The target was a DUF2249 domain-containing protein from Burkholderiales, or possibly one domain of it, with the sequence: MSLTTYGTQIDLRDIPARDRVALLFNTYRLLQSGQSMELLSDEDLAPLQTEFRLRQPAGFSWAPTEIGPVAWRVRVVRLSHREREVPCGGGCACV

Its binding site combined a helical face with a short strand and the adjoining loops. The starting binder was a nanobody of 113 residues: QVQLVESGGGLVQPGRSLRLSCAASGYTGIIIRYAWYRQAPGKQRELVASIYLDIFIKYADSVKGRFTISRDNGKNTVYLQMNSLKPEDTAVYYCNVNSRNYWGQGTQVTVSS

Backbone model:
């Protein structure tokens, strides 16, 4: 039944820390609006999320689907520019 | 559905070269990772090489300097150039896309004196 799991998955455990944000950002750039990728890690992904935000992607959601302590999974969805544009009204942190 | 077709295997003498190919069809997402695995009789399947976009390539220690993975995104195809083949490289070789649990039939590589 493995054929039911189409889509983009990135197993970060195989990837040196120095390459992770570049891979995440370059994968994000290939996604169309509404498409997603799933990240799998043996570490908390909050630092990677922070680095990803510093690269200023146009719009994304970041939804944890598994929270440690053994494995972390996050689904990242590329959002349209309009979906990201106004939710915070200056001064708030947007994700 | 997704189909993976490996080719390019064969019987060769030690020290010779082979080039494996794997075409992926029916895949509708973005292929981030291609990988080659191999499985010899009585052994577990092991990673040989993987390539993530054009950013990161990983090789098993036993093949470094001898094997080269590459990809052609326009054809959804991954390659494995295998130089200086040794008898211990004898195995069925499988490709894999995006670390998903689906596999083709593989291609047999036999290296014998």
């Amino acid at each position: 039944m493995s054929l039911t799991t189409y889509g983009t998955q990135i197993d970060l455990r195989d990837i040196p820390a120095r390459d992770r944000v570049a891979l995440l950002f370059n994968t994000y750039r290939l996604l169309q609006s509404g498409q997603s990728m799933e990240l799998l890690s043996d570490e908390d992904l909050a630092p990677l999320q922070t680095e990803f935000r510093l690269r200023q992607p146009a719009g994304f959601s970041w939804a944890p689907t598994e929270i440690g302590p053994v494995a972390w999974r996050v689904r990242v969805v590329r959002l349209s520019h309009r979906e990201r544009e106004v939710p915070c009204g200056g001064g708030c942190a947007c994700v | 559905q997704v189909q993976l077709v490996e080719s390019g295997g064969g019987l060769v003498q030690p020290g010779r070269s082979l080039r494996l190919s794997c075409a992926a069809s029916g895949y509708t997402g973005i292929i981030i990772r291609y990988a080659w695995y191999r499985q010899a009789p009585g052994k577990q399947r092991e990673l040989v090489a993987s390539i993530y976009l054009d950013i990161f390539i990983k090789y098993a220690d036993s093949v470094k300097g001898r094997f080269t993975i590459s990809r052609d995104n326009g054809k959804n195809t991954v390659y494995l150039q295998m130089n200086s083949l040794k008898p211990e490289d004898t195995a069925v070789y499988y490709c894999n896309v995006n670390s998903r649990n689906y596999w083709g039939q593989g291609t047999q590589v036999t290296v014998s004196s």

Residues are numbered sequentially along each chain, not by an antibody convention. At the outset, the binder's CDR2 lay against the helical face, where Tyr52 hydrogen-bonded to target Asp14, Leu53 and Ile55 met target Leu23 and Asn26, and Phe56 covered target Ile15 and Pro16. In CDR1, Ile30 rested on target Leu30 and Leu31, and Ile32 on target Thr8 and Thr27. Arg100 of CDR3 hydrogen-bonded to the target backbone at Thr5 and Gly7. All structures and changes in binding described here were computed, not measured.

Computationally, the variant carrying Leu53Ile+Asn101Leu bound less well than the starting design. Binder Leu53 had spanned target Leu23, Asn26 and Leu30, whereas isoleucine no longer reached Leu30. The pose shifted, separating binder Ile55 from target Leu23 and breaking the hydrogen bond from binder Tyr52 to target Asp14. Position 101 made no lasting contact in either form, so the altered branching at 53 was the likelier cause.

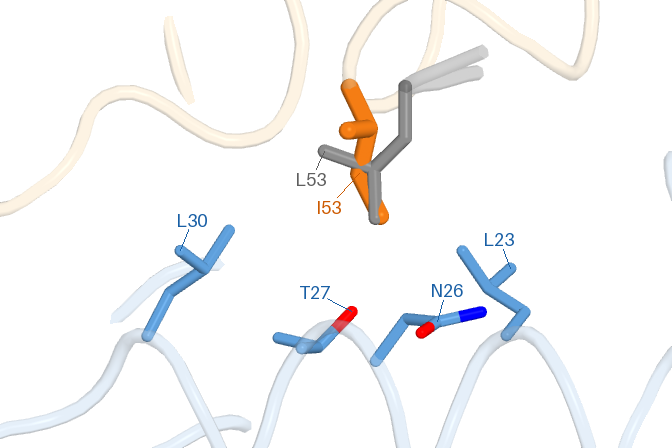
Leu53Ile beside target Leu23, Asn26, Thr27 and Leu30, with the old side chain in gray, the new one in orange and target residues in blue. The close-ups each come from a single predicted structure, whose polar contacts are dashed; the text follows the consensus of the predictions, so the two can differ.

When the binder acquired Asn101Gln alone, the complex was predicted to be about as stable as before. Neither amide engaged the target steadily from this CDR3 position, and the starting design remained the running best.

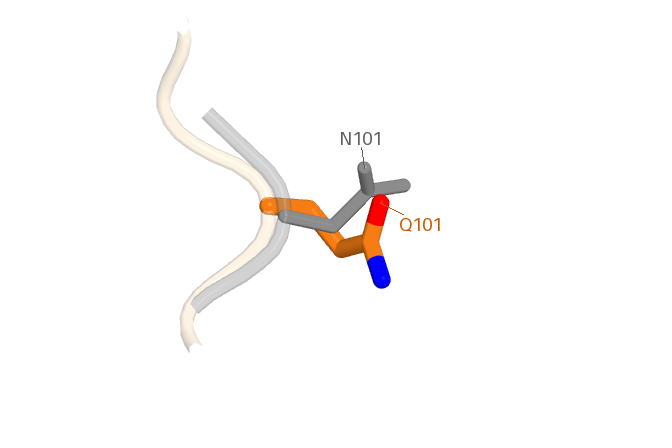
Asn101Gln, with the old binder laid onto the new pose and no target residue near enough to draw.

Lys58Arg, in CDR2, made the modelled binder inferior to the running best. Lysine had only grazed target Asp14, while arginine packed against it and formed a salt bridge. However, the pose moved and binder Tyr52 lost its hydrogen bond to the same aspartate. Neither the salt bridge nor new packing on target Thr8 and Ile10 appeared to compensate.

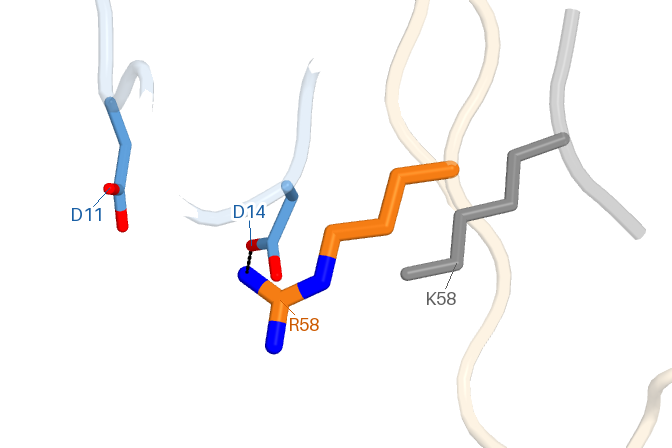
Lys58Arg with target Asp11 and Asp14.

Swapping in Ile32Lys+Leu53Gly+Ser99Thr+Arg100Ile left a far weaker predicted binder. It could not be placed reliably on the target, so only the former contacts offered clues. The replacements put a charge where Ile32 had packed, deleted the Leu53 side chain and removed the arginine that had bonded to the target backbone. Any of these could have contributed.

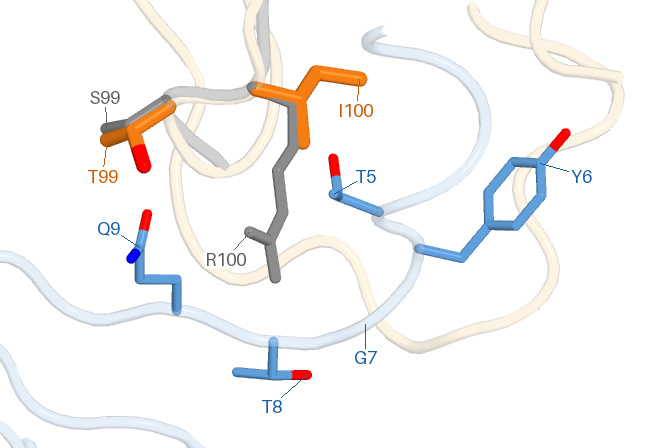
Arg100Ile+Ser99Thr, laid onto the earlier design's pose, with target Thr5 through Gln9.

With Thr28Pro+Ile32Val in place, predicted binding rose. Binder Thr28 had lacked a steady partner, but proline lay against target Tyr6, a pairing that suits an aromatic ring. The smaller valine at 32 kept target Thr27 and exchanged Thr8 for the more hydrophobic Ile10. Either CDR1 replacement might have helped, and both were carried forward in the new running best.

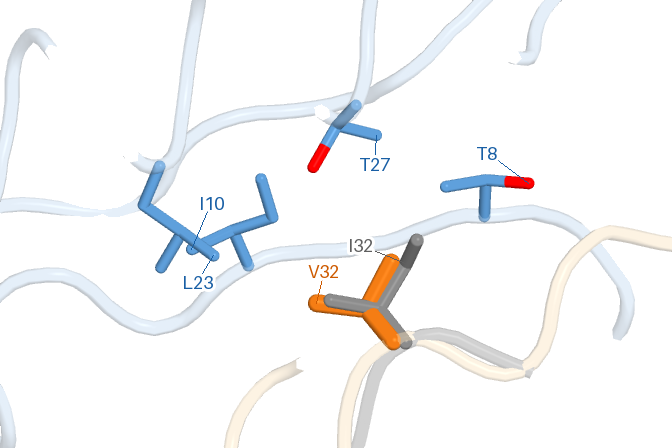
Ile32Val with target Thr8, Ile10, Leu23 and Thr27.

The variant carrying Tyr27Ala+Gly29Asp+Val32Ile+Tyr102Phe was computed to bind less favorably than the running best. Alanine gave up the hydrogen bond from binder Tyr27 to the backbone of target Gly7, and isoleucine at 32 returned from target Ile10 to Thr8. Binder Asp29 merely brushed the target, and Phe102 made no sustained contact. The changes at 27 and 32 were thus plausible causes, though neither was isolated.

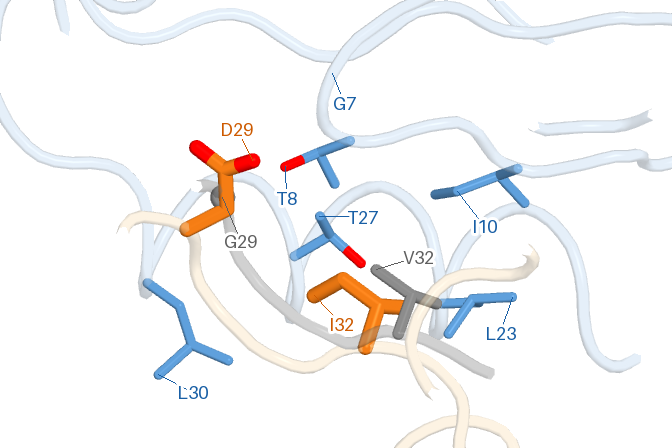
Val32Ile+Gly29Asp with target Gly7, Thr8, Ile10, Leu23, Thr27 and Leu30.

Once the binder acquired Tyr27Lys+Tyr52Trp, the modelled complex was much less stable. Lysine did not maintain the bond to target Gly7. Tryptophan, bulkier than tyrosine and without its hydroxyl, kept target Leu23 but left Asp14 and Ile15 for Gln9 and Ile10. The new packing seemed a poor substitute for the tyrosines' hydrogen bonds.

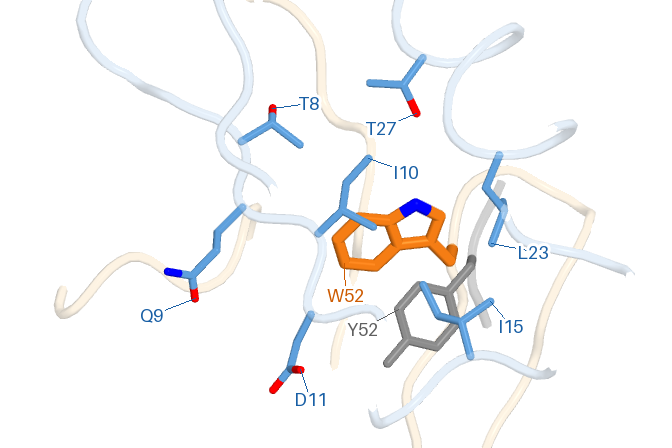
Tyr52Trp among target residues including Gln9, Ile10, Ile15 and Leu23.

In predicted binding, Val32Leu+Leu53Gly made the variant far inferior to the running best. No dependable pose emerged. Leucine may have crowded the space beside target Ile10 and Thr27, while glycine offered no side chain to cover target Leu23, Asn26 and Leu30 and may also have loosened CDR2.

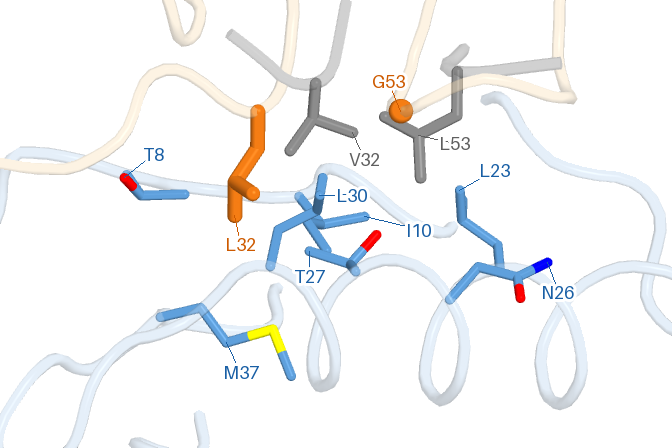
Val32Leu+Leu53Gly among target residues including Ile10, Leu23, Asn26, Thr27 and Leu30.

Introducing Leu53Val alone was predicted to leave a much weaker binder. Valine retained target Leu30 but lost Leu23 and Asn26. Hydrophobicity was apparently not enough at this position, which seemed to need the reach and shape of leucine to lie across neighboring turns of the helix.

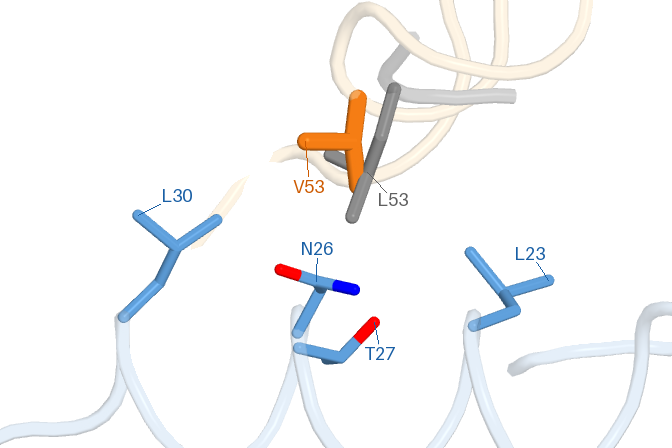
Leu53Val with target Leu23, Asn26, Thr27 and Leu30.

With Val32Leu+Leu53Gly+Phe56Ile+Asn98Gly in place, computed binding fell sharply, and the binder's placement was again uncertain. Binder Phe56 had covered target Ile15 and Pro16, and binder Asn98 had skimmed target Gly7 to Gln9. Because the first two replacements had already produced a large loss together, little could be inferred about the others.

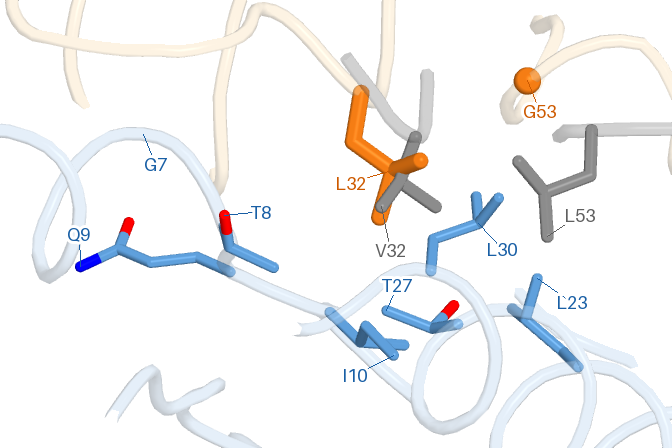
Val32Leu+Leu53Gly with target Gly7 through Ile10, Leu23, Thr27 and Leu30.

Computationally, the binder carrying Pro28Glu+Phe56Asp+Asn98Tyr+Arg100His bound far less favorably than the running best. It yielded no trustworthy pose. Carboxylates replaced the rings that had rested on target Tyr6, Ile15 and Pro16, and burying charge on such surfaces is generally costly. The accompanying CDR3 replacements, one removing the arginine bonded to target Thr5, could also have mattered.

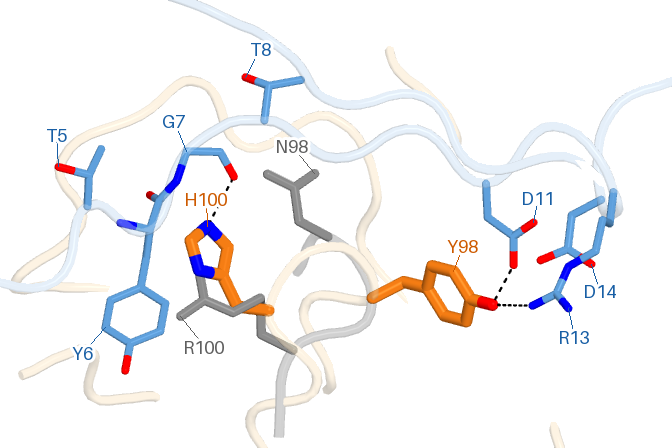
Asn98Tyr+Arg100His with target Thr5 through Thr8, Asp11, Arg13 and Asp14.

When the binder took on Arg33Ile, the complex was expected to be less stable. This CDR1 arginine had no persistent target contact, and isoleucine scarcely reached target Gln9. Yet the bond from binder Tyr52 to target Asp14 disappeared again, suggesting that Arg33 supported the interface indirectly.

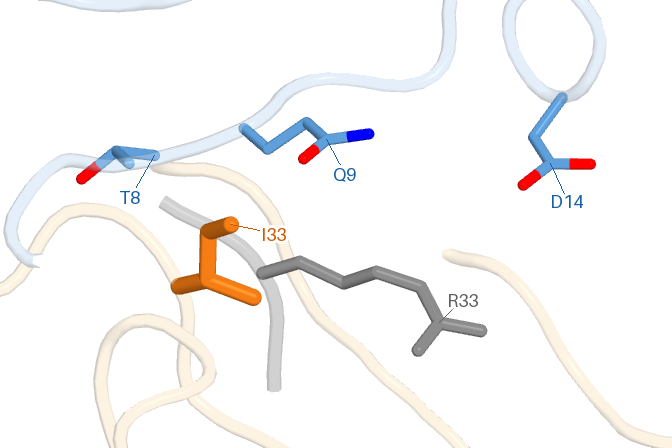
Arg33Ile with target Thr8, Gln9 and Asp14.

Tyr27Gln+Tyr52Asp made the binder markedly inferior to the running best in predicted binding. Its position on the target could not be settled. The tyrosines that had bonded to target Gly7 and Asp14 were gone, and aspartate at 52 would probably have been repelled by Asp14 and poorly matched to the target's nonpolar Ile15 and Leu23.

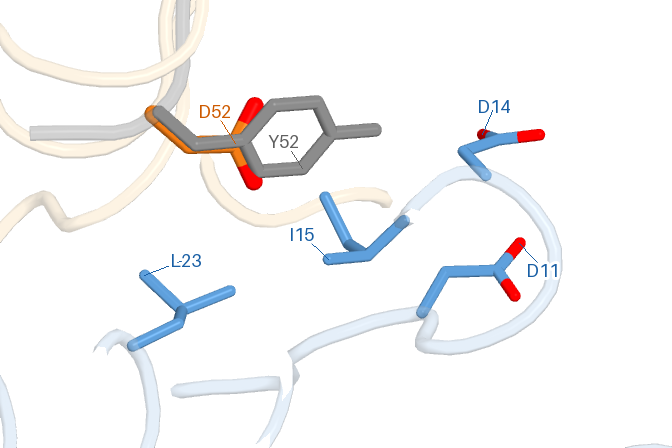
Tyr52Asp with target Asp11, Asp14, Ile15 and Leu23.

Swapping in Pro28Gly left an about equally good predicted binder, and proline was retained. Glycine lost the packing on target Tyr6 and only glanced against Thr5, while binder Tyr27 lost its bond to target Gly7. These contacts therefore seemed dispensable here, which hinted that Ile32Val had supplied much of the earlier gain.

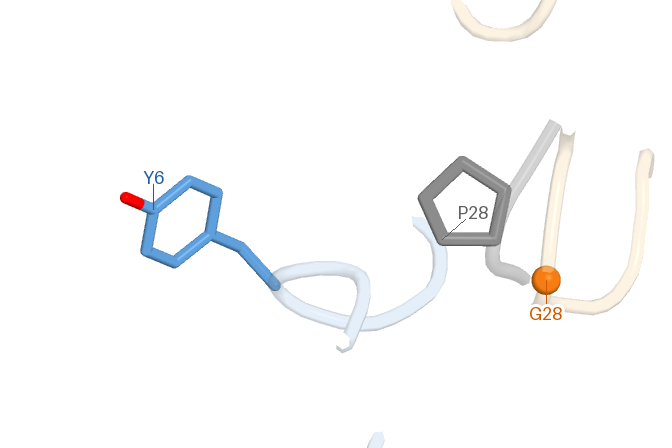
Pro28Gly with target Tyr6.

With Asn101Gln in place, now alongside Pro28 and Val32, predicted binding rose, and the variant became the running best. Residue 101 still had no steady partner. Elsewhere, binder Ile30 gained packing on target Thr8, binder Val32 reached target Leu23, and binder Asn98 hydrogen-bonded to the backbone of target Gly7. The benefit seemed indirect, and the contacts did not explain why the same replacement had been neutral in the starting design.

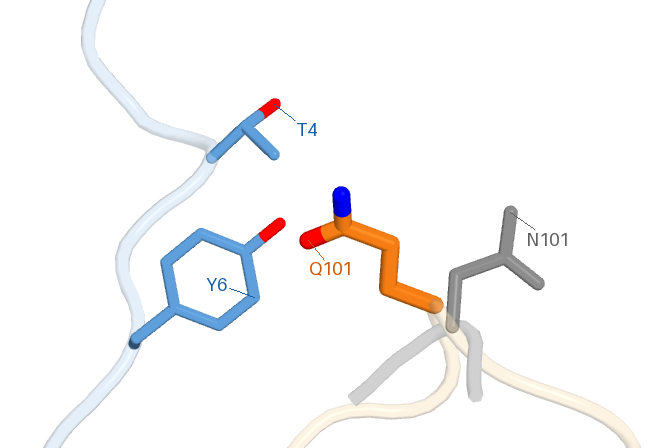
Asn101Gln with target Thr4 and Tyr6.

The binder carrying Ile55Val+Phe56Tyr+Ser99Ala+Tyr102Phe was computed to bind more favorably than the running best. Valine at 55 kept target Ala22 and Leu23 and added Asp19 and Asn26, while neighboring binder Asp54 gained a hydrogen bond to that asparagine. In CDR3, Ala99 formed a backbone hydrogen bond to target Gln9, which serine had hardly touched, and Asn98 packed on the same residue. Tyrosine at 56 kept target Pro16 but not Ile15, and phenylalanine at 102 stayed on target Tyr6. The fit appeared closer on both helix and strand, although no single replacement could be credited. All four were carried forward.

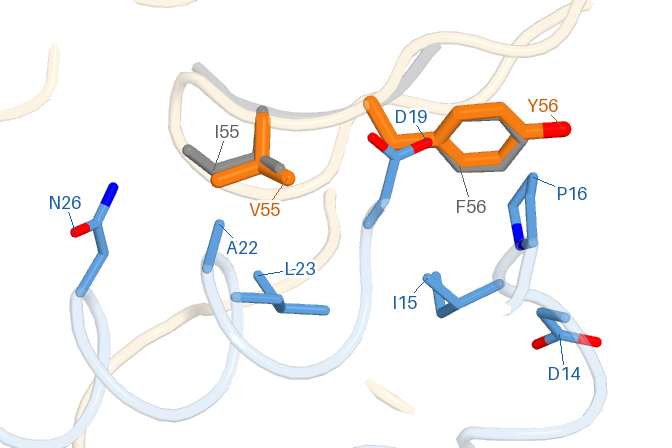
Ile55Val+Phe56Tyr with target Asp14 through Pro16, Asp19, Ala22, Leu23 and Asn26.

After the binder acquired Val55Leu, the modelled complex was less stable. Leucine held target Leu23 and Asn26 but lost Asp19 and Ala22. Binder Val32 also parted from target Leu23, and binder Asp54 lost its bond to target Asn26. A side chain branching farther from the backbone seemed to fit this part of the helix less well.

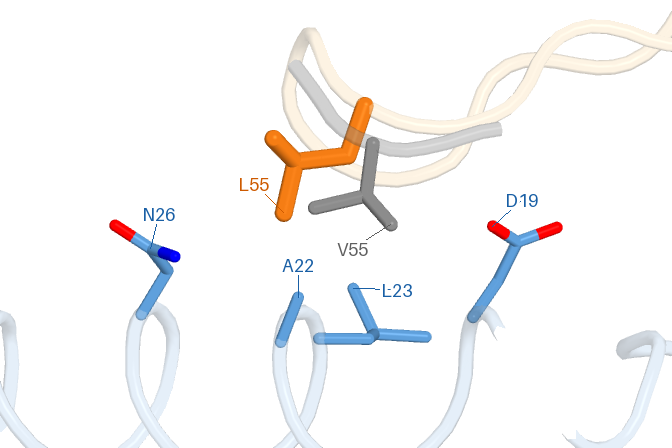
Val55Leu with target Asp19, Ala22, Leu23 and Asn26.

Val32Phe was predicted to make the binder far inferior to the running best. Valine had sat against target Ile10 and Leu23, whereas the ring lay along Thr8, Gln9 and Ile10. Binder Tyr27 lost its hydrogen bond and packing at target Gly7, and binder Ile30 lost its backbone bond to target Thr8. The added bulk probably pried CDR1 away from the target loop.

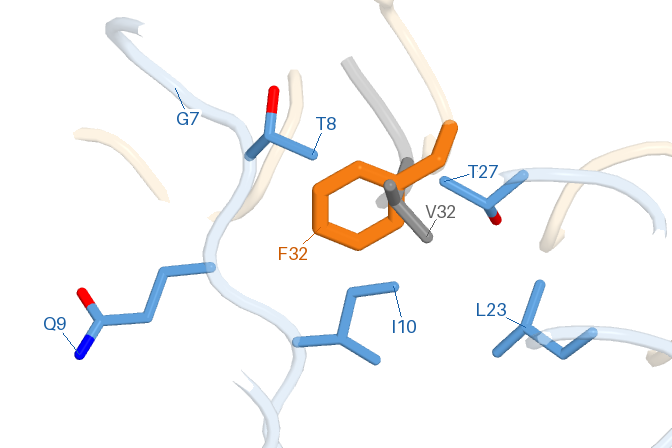
Val32Phe with target Gly7 through Ile10, Leu23 and Thr27.

Introducing Val55Ile left a binder of about equal predicted strength, and valine was kept. Isoleucine preserved target Asp19, Ala22 and Leu23, although it lost Asn26, and binder Asn98 no longer packed on target Gln9. The hydrogen bond from binder Asp54 vanished as it had with leucine, so its loss was unlikely to explain that earlier decline. Branching at the beta carbon, shared by valine and isoleucine, fitted the results better.

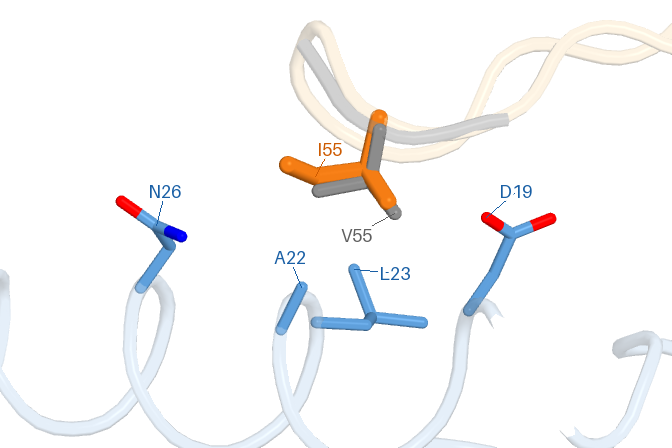
Val55Ile with target Asp19, Ala22, Leu23 and Asn26.

The best design overall carried Thr28Pro+Ile32Val+Ile55Val+Phe56Tyr+Ser99Ala+Asn101Gln+Tyr102Phe. It was predicted to bind far better than the starting design, through a confidently modelled interface. Its sequence was: QVQLVESGGGLVQPGRSLRLSCAASGYPGIIVRYAWYRQAPGKQRELVASIYLDVYIKYADSVKGRFTISRDNGKNTVYLQMNSLKPEDTAVYYCNVNARQFWGQGTQVTVSS

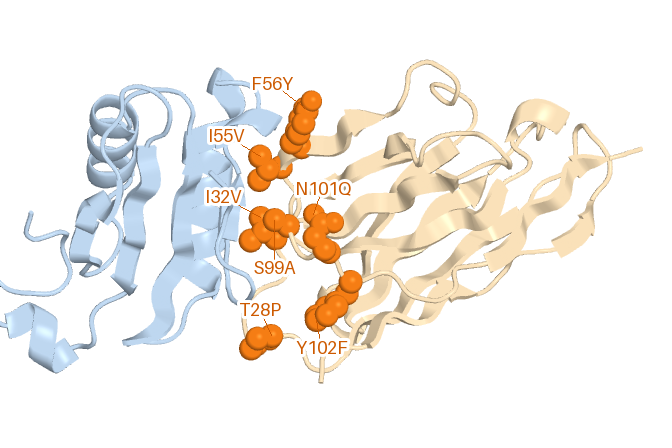
The whole final complex, with the target in pale blue, the binder in pale orange and side chains that differ from the start as orange spheres.

Taken together, the predictions favored closely fitted aliphatic side chains against the target surface around Leu23. On the binder, this meant leucine at 53 to extend from target Leu23 to Leu30, valine or isoleucine at 55 to meet target Asp19 and Ala22, and a compact valine at 32 between target Ile10 and Leu23. They also favored tyrosine at 52, since every variant that lost its hydrogen bond to target Asp14 was predicted to bind worse. Around this core, the best design set the rings of Pro28 and Phe102 on target Tyr6 and that of Tyr56 on target Pro16. Its Tyr27, Ile30, Asn98 and Ala99 made backbone-mediated hydrogen bonds along target Gly7 to Gln9, although the individual worth of these outer contacts was less certain.

The predictions disfavored shortening or rebranching binder Leu53, aromatic bulk at 32 and leucine at 55. Variants that put charges at 27, 32, 52 or 56 also fared poorly, though always with other replacements present. Binder Arg33 and Lys58 were better kept despite making little contact, because the replacements tried there cost Tyr52 its hydrogen bond to the target, even when a salt bridge was gained in exchange.